# Minibinder mutations against the autoproteolytic subunit of DNA polymerase V

The target was the autoproteolytic subunit of bacterial translesion error-prone DNA polymerase V.

Target sequence: MISIPSPSPPRAARPLFLSRVPAGFPSPADDYVECSLDLNEHLIAHREATFFVRVKGHSMTGAGIRDGDLLVVDRSLEAGDGDIVVAVVDGELTVKRLSRRGGTVRLLPESPGCEPIEFKDGQELTVWGVVTSVIHRVK

Starting binder sequence: GLEEKIEKLKEMNPDDPDYFKKMYEIIEEAQKMLNSGEITKKEFQRVLIKLGVIAQEKSEEVANRFFRILYKIQLEIQ

Co-folded model of the target and the binder:
Amino acid sequence: MISIPSPSPPRAARPLFLSRVPAGFPSPADDYVECSLDLNEHLIAHREATFFVRVKGHSMTGAGIRDGDLLVVDRSLEAGDGDIVVAVVDGELTVKRLSRRGGTVRLLPESPGCEPIEFKDGQELTVWGVVTSVIHRVK
Amino acid sequence: GLEEKIEKLKEMNPDDPDYFKKMYEIIEEAQKMLNSGEITKKEFQRVLIKLGVIAQEKSEEVANRFFRILYKIQLEIQ
Repeated sequence: MISIPSPSPPRAARPLFLSRVPAGFPSPADDYVECSLDLNEHLIAHREATFFVRVKGHSMTGAGIRDGDLLVVDRSLEAGDGDIVVAVVDGELTVKRLSRRGGTVRLLPESPGCEPIEFKDGQELTVWGVVTSVIHRVK
Repeated sequence: GLEEKIEKLKEMNPDDPDYFKKMYEIIEEAQKMLNSGEITKKEFQRVLIKLGVIAQEKSEEVANRFFRILYKIQLEIQ
């Protein structure tokens, strides 16, 4: 399980996979801690500018983003062509791929049967941030 | 109601010492309405989205403060 970071989280001293020590001897907490990976440091480059959203739906499955995934979103990044972004469209949050090609701004889904969202000249696209990581639980 | 409070916050100067207090009061009121069933989860999320848009329009500092609140509130997105 991957914990959702808080603004001032305590250090999580367990790498999910590196903390597994073969059985047969006591595994002192000291050995466990020394092998640990702090997921807050690994996943979050800019703590003050990072937030998380839970995916509902299937519009981005072609990009490896599935229903139930947790997205790590960095507000400090400038969104560019080809980035996956969290944006506000018609008062709702959406996750889409940003396209700036041909002088036209579009939000592209990554799933068959989902339609792009186009923005005309002068219309503003409200981007909340760039998706930097997808956390997918397999169990 | 809640919409009137959101509109007042939108017009308010973020340097006002009560700015963030009023923002937090809106969020707390919306949370209570969600818990009581007076509004749906979707309606609650729309309040948060409106506040986030307002916060971004005001400044990066206001936006940072608003988004820090979202740590405890799981948003859903499609």

All structures and binding outcomes described here were computed, and none was measured.

## Trial 1: Tyr71→Met + Gln78→Asn

The binder mutations Tyr71→Met + Gln78→Asn were predicted to leave binding about the same, and the starting design remained the parent sequence. In helix 4, Met71 kept the tyrosine's packing against target Phe52 and also reached Phe51. The terminal Asn78 kept its hydrogen bonds to target Thr94 and Val95, which used the binder's backbone and so plausibly tolerated a shorter side chain. The binder shifted, trading some contacts elsewhere.

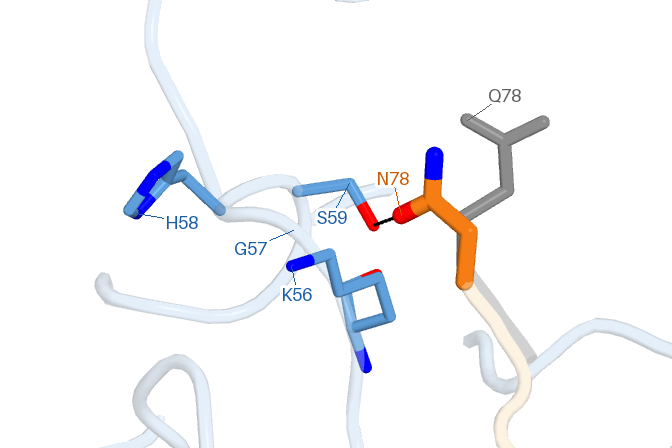
Gln78→Asn near target Lys56, His58 and Ser59, with the old side chain gray, the new one orange and target residues blue. Here and below, any dashes link polar atoms that lie close in one sampled model; the text follows the consensus of the predictions, so the two can differ.

## Trial 2: Ala63→Tyr + Phe67→Met + Tyr71→Leu

Ala63→Tyr + Phe67→Met + Tyr71→Leu was predicted to weaken binding greatly. No reliable binding arrangement emerged. In the parent, Ala63 only grazed target Arg75, Phe67 lay against target Phe51, Arg75 and Trp128, and Tyr71 met target Phe52. Losing both rings from helix 4 may have undermined this aromatic patch, although crowding by Tyr63 was also possible.

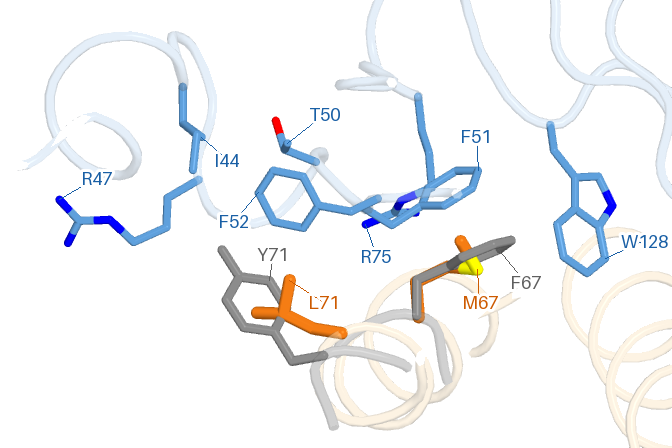
Tyr71→Leu and Phe67→Met with target Phe51, Phe52, Arg75 and Trp128.

## Trial 3: Tyr71→Leu + Glu76→Pro

With Tyr71→Leu + Glu76→Pro, the modelled interface deteriorated. Leu71 packed on target Phe51 and Phe52, as methionine had. In the binder's C-terminal tail, Pro76 gave up the glutamate's salt bridge and packing with target Lys56, and the binder shifted. Proline lacks charge and restricts the backbone, which may have suited the tail poorly, but its effect was not isolated.

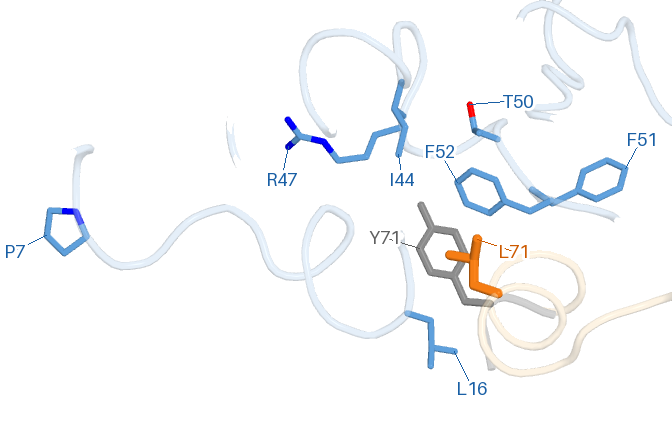
Tyr71→Leu beside target Arg47, Phe51 and Phe52.

## Trial 4: Phe67→Trp + Glu76→Met

The Phe67→Trp + Glu76→Met variant was predicted to bind worse. Trp67 retained target Phe51, Arg75 and Trp128 and added Ile2, but the binder adopted a different pose. Met76 made no lasting contact where glutamate had paired with target Lys56. Either the larger ring or the lost lysine contact could have been responsible.

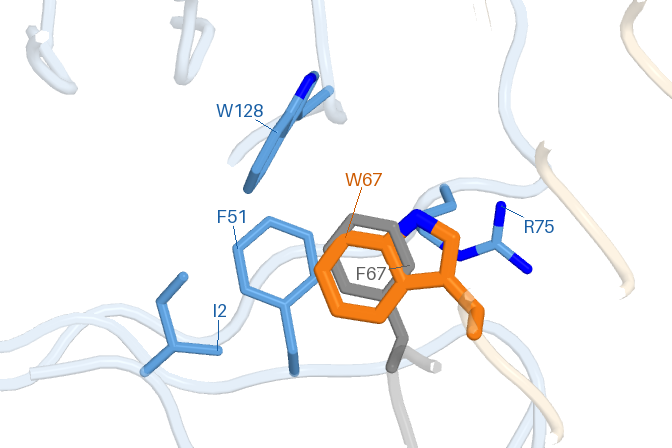
Phe67→Trp among target Ile2, Phe51, Arg75 and Trp128.

## Trial 5: Phe67→Met + Tyr71→Leu + Leu75→Gly

Phe67→Met + Tyr71→Leu + Leu75→Gly was predicted to weaken binding severely. The complex could not be modelled with confidence. Besides removing both helix 4 rings, the mutations stripped the side chain from binder Leu75, which had packed on target Val53 and Leu93 while its backbone bonded to Arg54. Both helix and tail probably lost hydrophobic support.

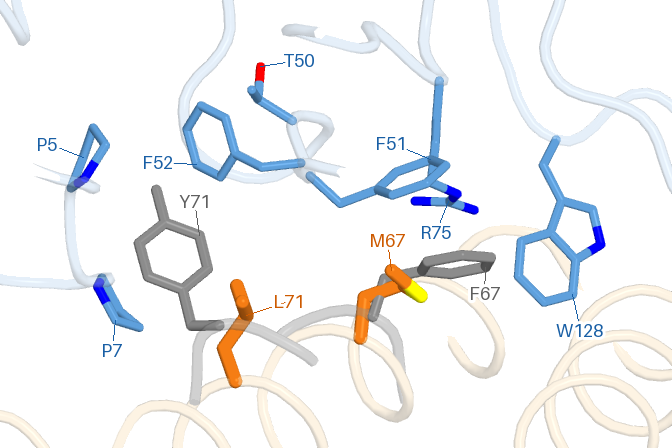
Tyr71→Leu and Phe67→Met, overlaid on the parent's pose, with target Phe51, Phe52, Arg75 and Trp128.

## Trial 6: Ile49→Val + Gln56→Asn

The modelled interface deteriorated sharply with Ile49→Val + Gln56→Asn. Both helix 3 side chains became shorter, and the binder shifted. Val49 still packed on target Val88, Gly91, Leu93 and Trp128 but lost Glu92. Asn56 hydrogen-bonded to target Arg75 instead of Trp128 and the Val127 backbone. Side-chain reach appeared to matter at one or both positions.

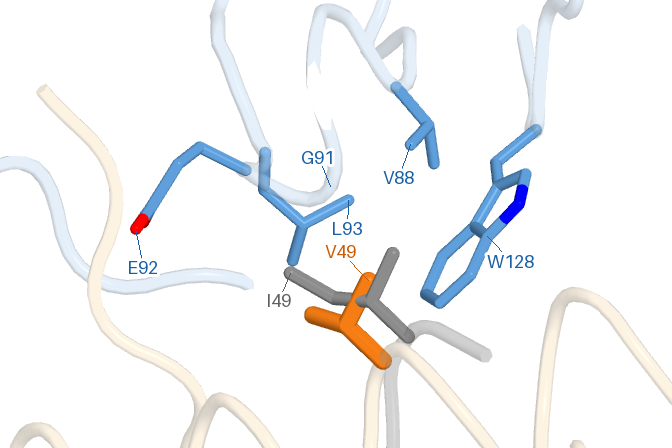
Ile49→Val against target Val88, Gly91, Glu92, Leu93 and Trp128.

## Trial 7: Gln74→Glu + Leu75→Met + Glu76→Tyr

Gln74→Glu + Leu75→Met + Glu76→Tyr left predicted binding essentially unchanged and was not retained. In a shifted pose, Glu74 replaced a hydrogen bond to target Arg54 with a salt bridge. Met75 kept the backbone bond to Arg54 and packing on target Leu93, exchanging Val53 for Trp128. Tyr76 lost the salt bridge but lay against target Arg54 and Lys56, suggesting that an acid was not essential there.

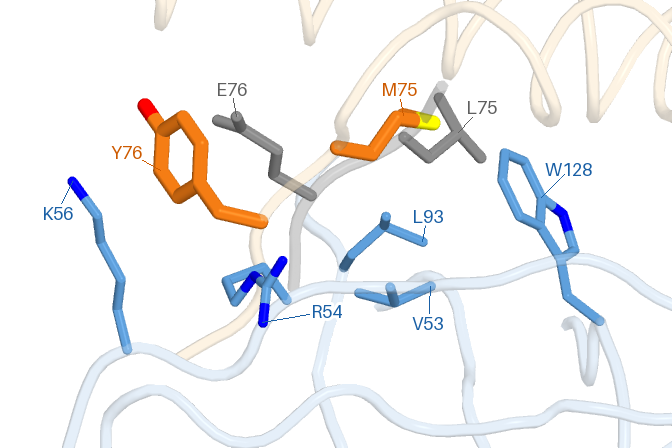
Leu75→Met and Glu76→Tyr with target Val53, Arg54, Lys56, Leu93 and Trp128.

## Trial 8: Gln74→Gly + Ile77→Val

Gln74→Gly + Ile77→Val was predicted to strengthen binding, and this variant became the parent sequence. Gly74 relinquished the contacts with target Arg54. Val77 lost target Val86 but kept Val53, Val55, Leu93, Thr94 and Val95, along with backbone bonds to Arg54 and Lys56.

As the binder shifted, its Gln78 gained a backbone bond to target Leu93 and its Gln56 lost the bond to target Trp128. A flexible glycine, a smaller branched residue or both may have let the tail settle better between the target's strands.

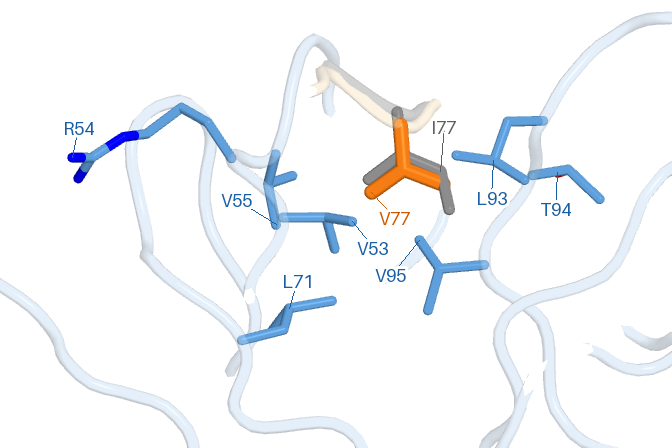
Ile77→Val among target Val53, Val55, Leu71, Leu93 and Val95.

## Trial 9: Glu60→Ala + Phe67→Pro

The Glu60→Ala + Phe67→Pro variant was predicted to bind far worse. Glu60 had only brushed target Arg75 in this parent, and Ala60 made no stable contact. Pro67 touched target Ala49, Phe51 and Arg75 but lost Trp128. Proline also lacks the backbone NH needed for helical hydrogen bonding, making it the likelier, though unproven, cause.

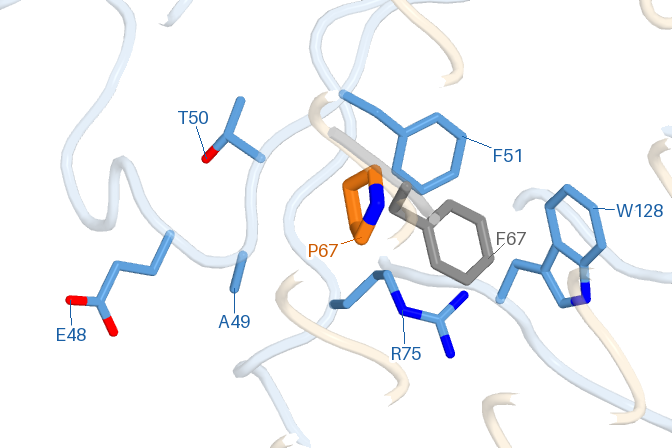
Phe67→Pro near target Ala49, Phe51, Arg75 and Trp128.

## Trial 10: Ile49→Ser + Phe67→Ile

Ile49→Ser + Phe67→Ile caused the modelled interface to deteriorate severely. No dependable placement of the binder was found. Binder Ile49 and Phe67 had both packed on target Trp128, from helices 3 and 4 respectively. A small polar serine and a non-aromatic isoleucine probably covered this region too poorly.

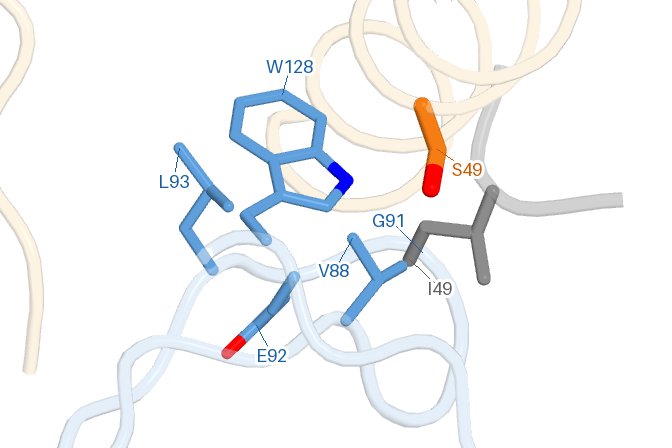
Ile49→Ser with target Val88, Leu93 and Trp128.

## Trial 11: Leu75→Gly + Val77→Ile

Predicted binding weakened greatly with Leu75→Gly + Val77→Ile. The pose shifted and the tail disengaged: position 75 lost target Arg54, Leu93 and Trp128, position 77 lost its packing and backbone bonds, and Gln78 lost target Leu93 and Thr94. Isoleucine had fitted at 77 in the starting design, so removing the leucine side chain was the more plausible cause.

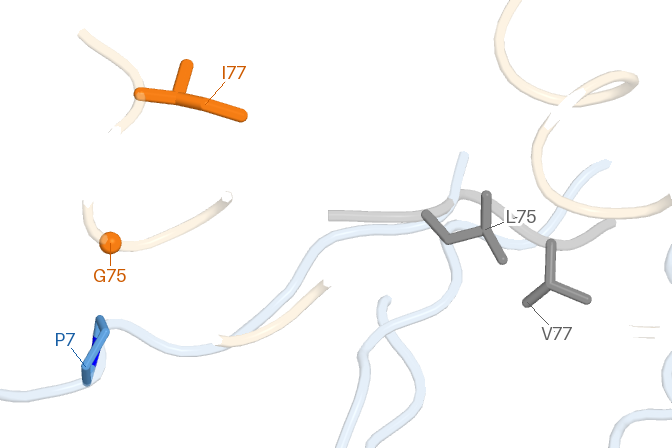
Val77→Ile and Leu75→Gly near target Pro7, with the parent overlaid on the variant's pose.

## Trial 12: Leu70→Val + Leu75→Ala + Glu76→Arg

The Leu70→Val + Leu75→Ala + Glu76→Arg variant was predicted to bind much worse. None of the new residues held a target contact in the shifted pose. Position 70 lost a marginal contact with target Trp128, and binder Val77 lost target Val53 and its backbone bond to Arg54. Alanine may have been too small to reach target Leu93 and Trp128, while arginine may have been repelled by target Lys56, against which Glu76 had packed.

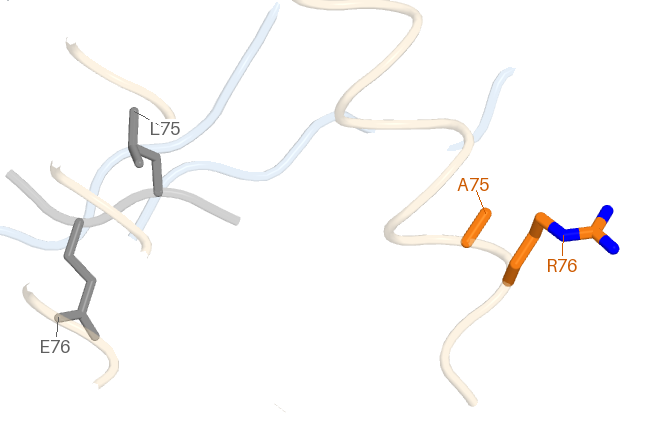
Leu75→Ala and Glu76→Arg, with the parent overlaid on the variant's pose and no target residue near enough to draw.

## Trial 13: Phe20→Glu + Val62→Leu

The modelled interface improved with Phe20→Glu + Val62→Leu, and both mutations entered the parent sequence. Neither position, in helices 2 and 4 respectively, contacted the target steadily before or after. Elsewhere, binder Asn64 gained packing on target Glu48, and binder Tyr71 gained a hydrogen bond to target Arg54 and packing on target Leu70. Binder Leu75 lost its backbone bond to Arg54. The contacts did not reveal how the mutations produced these changes.

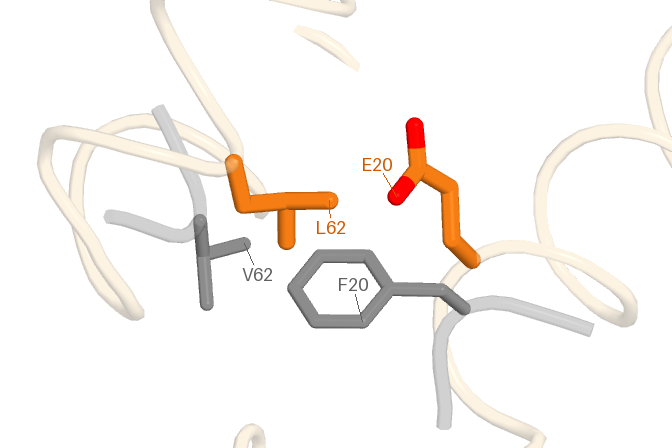
Phe20→Glu and Val62→Leu, with no target residue near enough to draw.

## Trial 14: Gln31→Arg + Leu34→Tyr

Gln31→Arg + Leu34→Tyr had little effect on predicted binding, and the parent sequence was kept. Neither the old nor the new side chains at these helix 2 positions engaged the target, consistent with the neutral result.

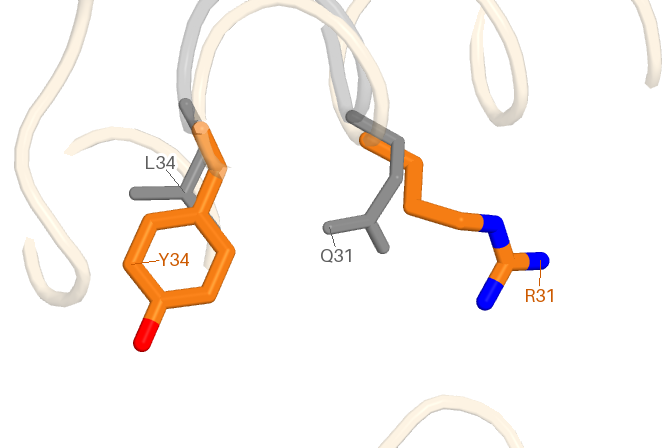
Gln31→Arg and Leu34→Tyr, shown without target residues because none lay nearby.

## Trial 15: Gln56→Tyr + Phe67→Trp + Val77→Tyr

Gln56→Tyr + Phe67→Trp + Val77→Tyr was predicted to weaken binding drastically. The binder took up a different pose. Tyr56 packed on target Thr126 and Trp128 but lost the hydrogen bond to the Val127 backbone, and Trp67 again added target Ile2 to the phenylalanine's partners. Tyr77 left the valine's site and only grazed target Ser6. That site had accepted valine and isoleucine and was probably too tight for tyrosine, although the other mutations may have contributed.

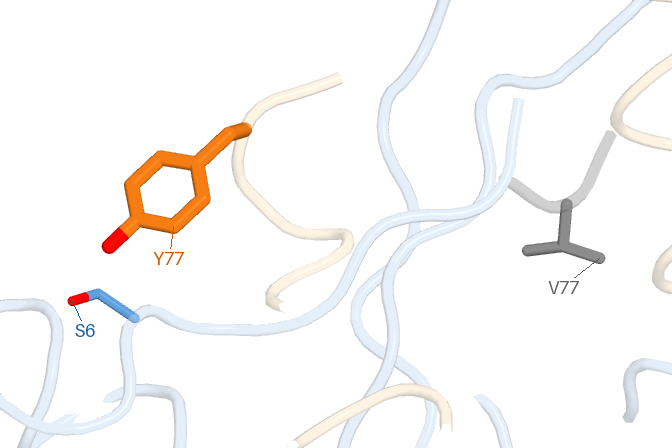
Val77→Tyr near target Ser6, with the parent overlaid on the variant's pose.

## Trial 16: Gln31→Arg + Glu60→Asp + Ile73→Leu

The Gln31→Arg + Glu60→Asp + Ile73→Leu variant was predicted to bind better and became the parent sequence. Asp60 preserved the salt bridge that Glu60 made with target Arg75 in the preceding parent. Positions 31 and 73 remained without stable target contacts, while binder Leu70 gained packing on target Trp128. The shorter acid or the nearby Leu73 may have adjusted how helix 4 sat, but no mutation could be credited alone.

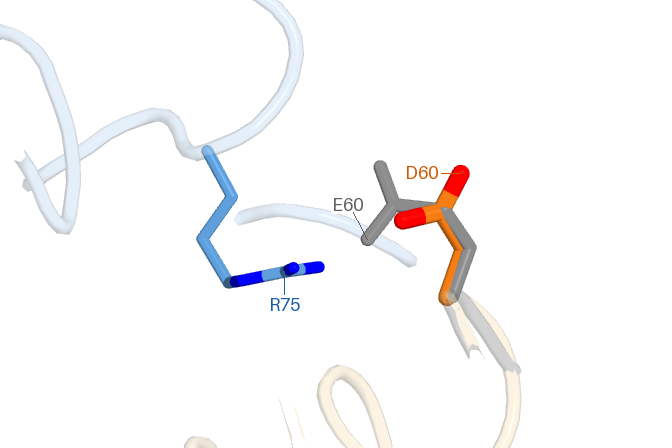
Glu60→Asp beside target Arg75.

## Trial 17: Leu75→Val + Glu76→Asp

With Leu75→Val + Glu76→Asp, the modelled interface deteriorated sharply. Val75 lost target Leu93 and Trp128, and Asp76 lost target Lys56. The binder shifted, also breaking the salt bridge between its Asp60 and target Arg75. Hydrophobicity and charge were conserved, so the shorter side chains probably lacked the necessary reach.

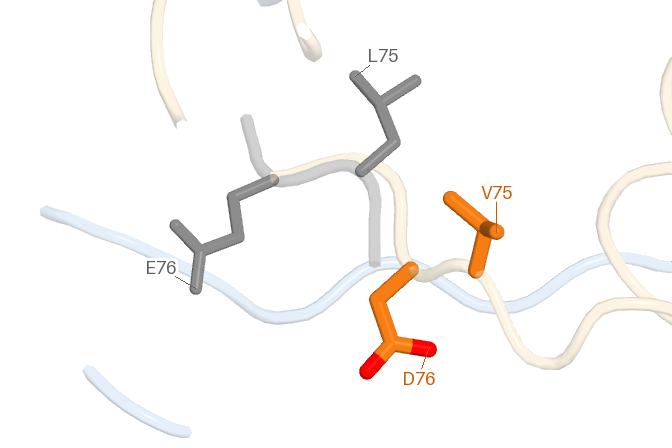
Leu75→Val and Glu76→Asp, with the parent overlaid on the variant's pose and no target residue near enough to draw.

## Final design

The best design, from trial 16, carried Phe20→Glu + Gln31→Arg + Glu60→Asp + Val62→Leu + Ile73→Leu + Gln74→Gly + Ile77→Val. It was predicted to bind far better than the starting design, with a confidently modelled interface.

Final binder sequence: GLEEKIEKLKEMNPDDPDYEKKMYEIIEEARKMLNSGEITKKEFQRVLIKLGVIAQEKSDELANRFFRILYKLGLEVQ

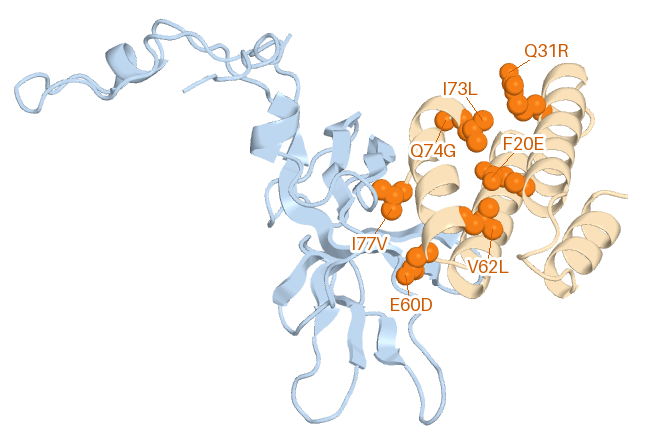
The final complex, with the target pale blue, the binder pale orange and side chains that differ from the start as orange spheres.

## What the predictions favored

The predictions favored a binder tail that paired its backbone with target Arg54, Lys56 and Leu93. Position 77 suited a compact branched residue against target Val53, Val55, Leu93 and Val95, with valine, introduced alongside Gly74, in the best design. Position 75 suited leucine or methionine, long enough to reach target Leu93 and Trp128. At 76, glutamate or tyrosine maintained packing on target Lys56.

On the helices, the favored hydrophobic core of the interface was binder Ile49, Leu70 and Phe67 around target Trp128, with Phe67 also meeting target Phe51 and Arg75. Binder Tyr71 covered target Phe52, where methionine was also tolerated. Polar support came from binder Gln56 to the target Val127 backbone, an acid at 60 to target Arg75, Arg46 to target Glu92, and Asn64 and Arg68 to target Glu48.

Every variant that replaced Phe67, shortened Ile49 or Leu75, changed Gln56 or placed tyrosine at 77 was predicted to bind worse. These are the changes to avoid, with the caveat that each was tested only alongside other mutations.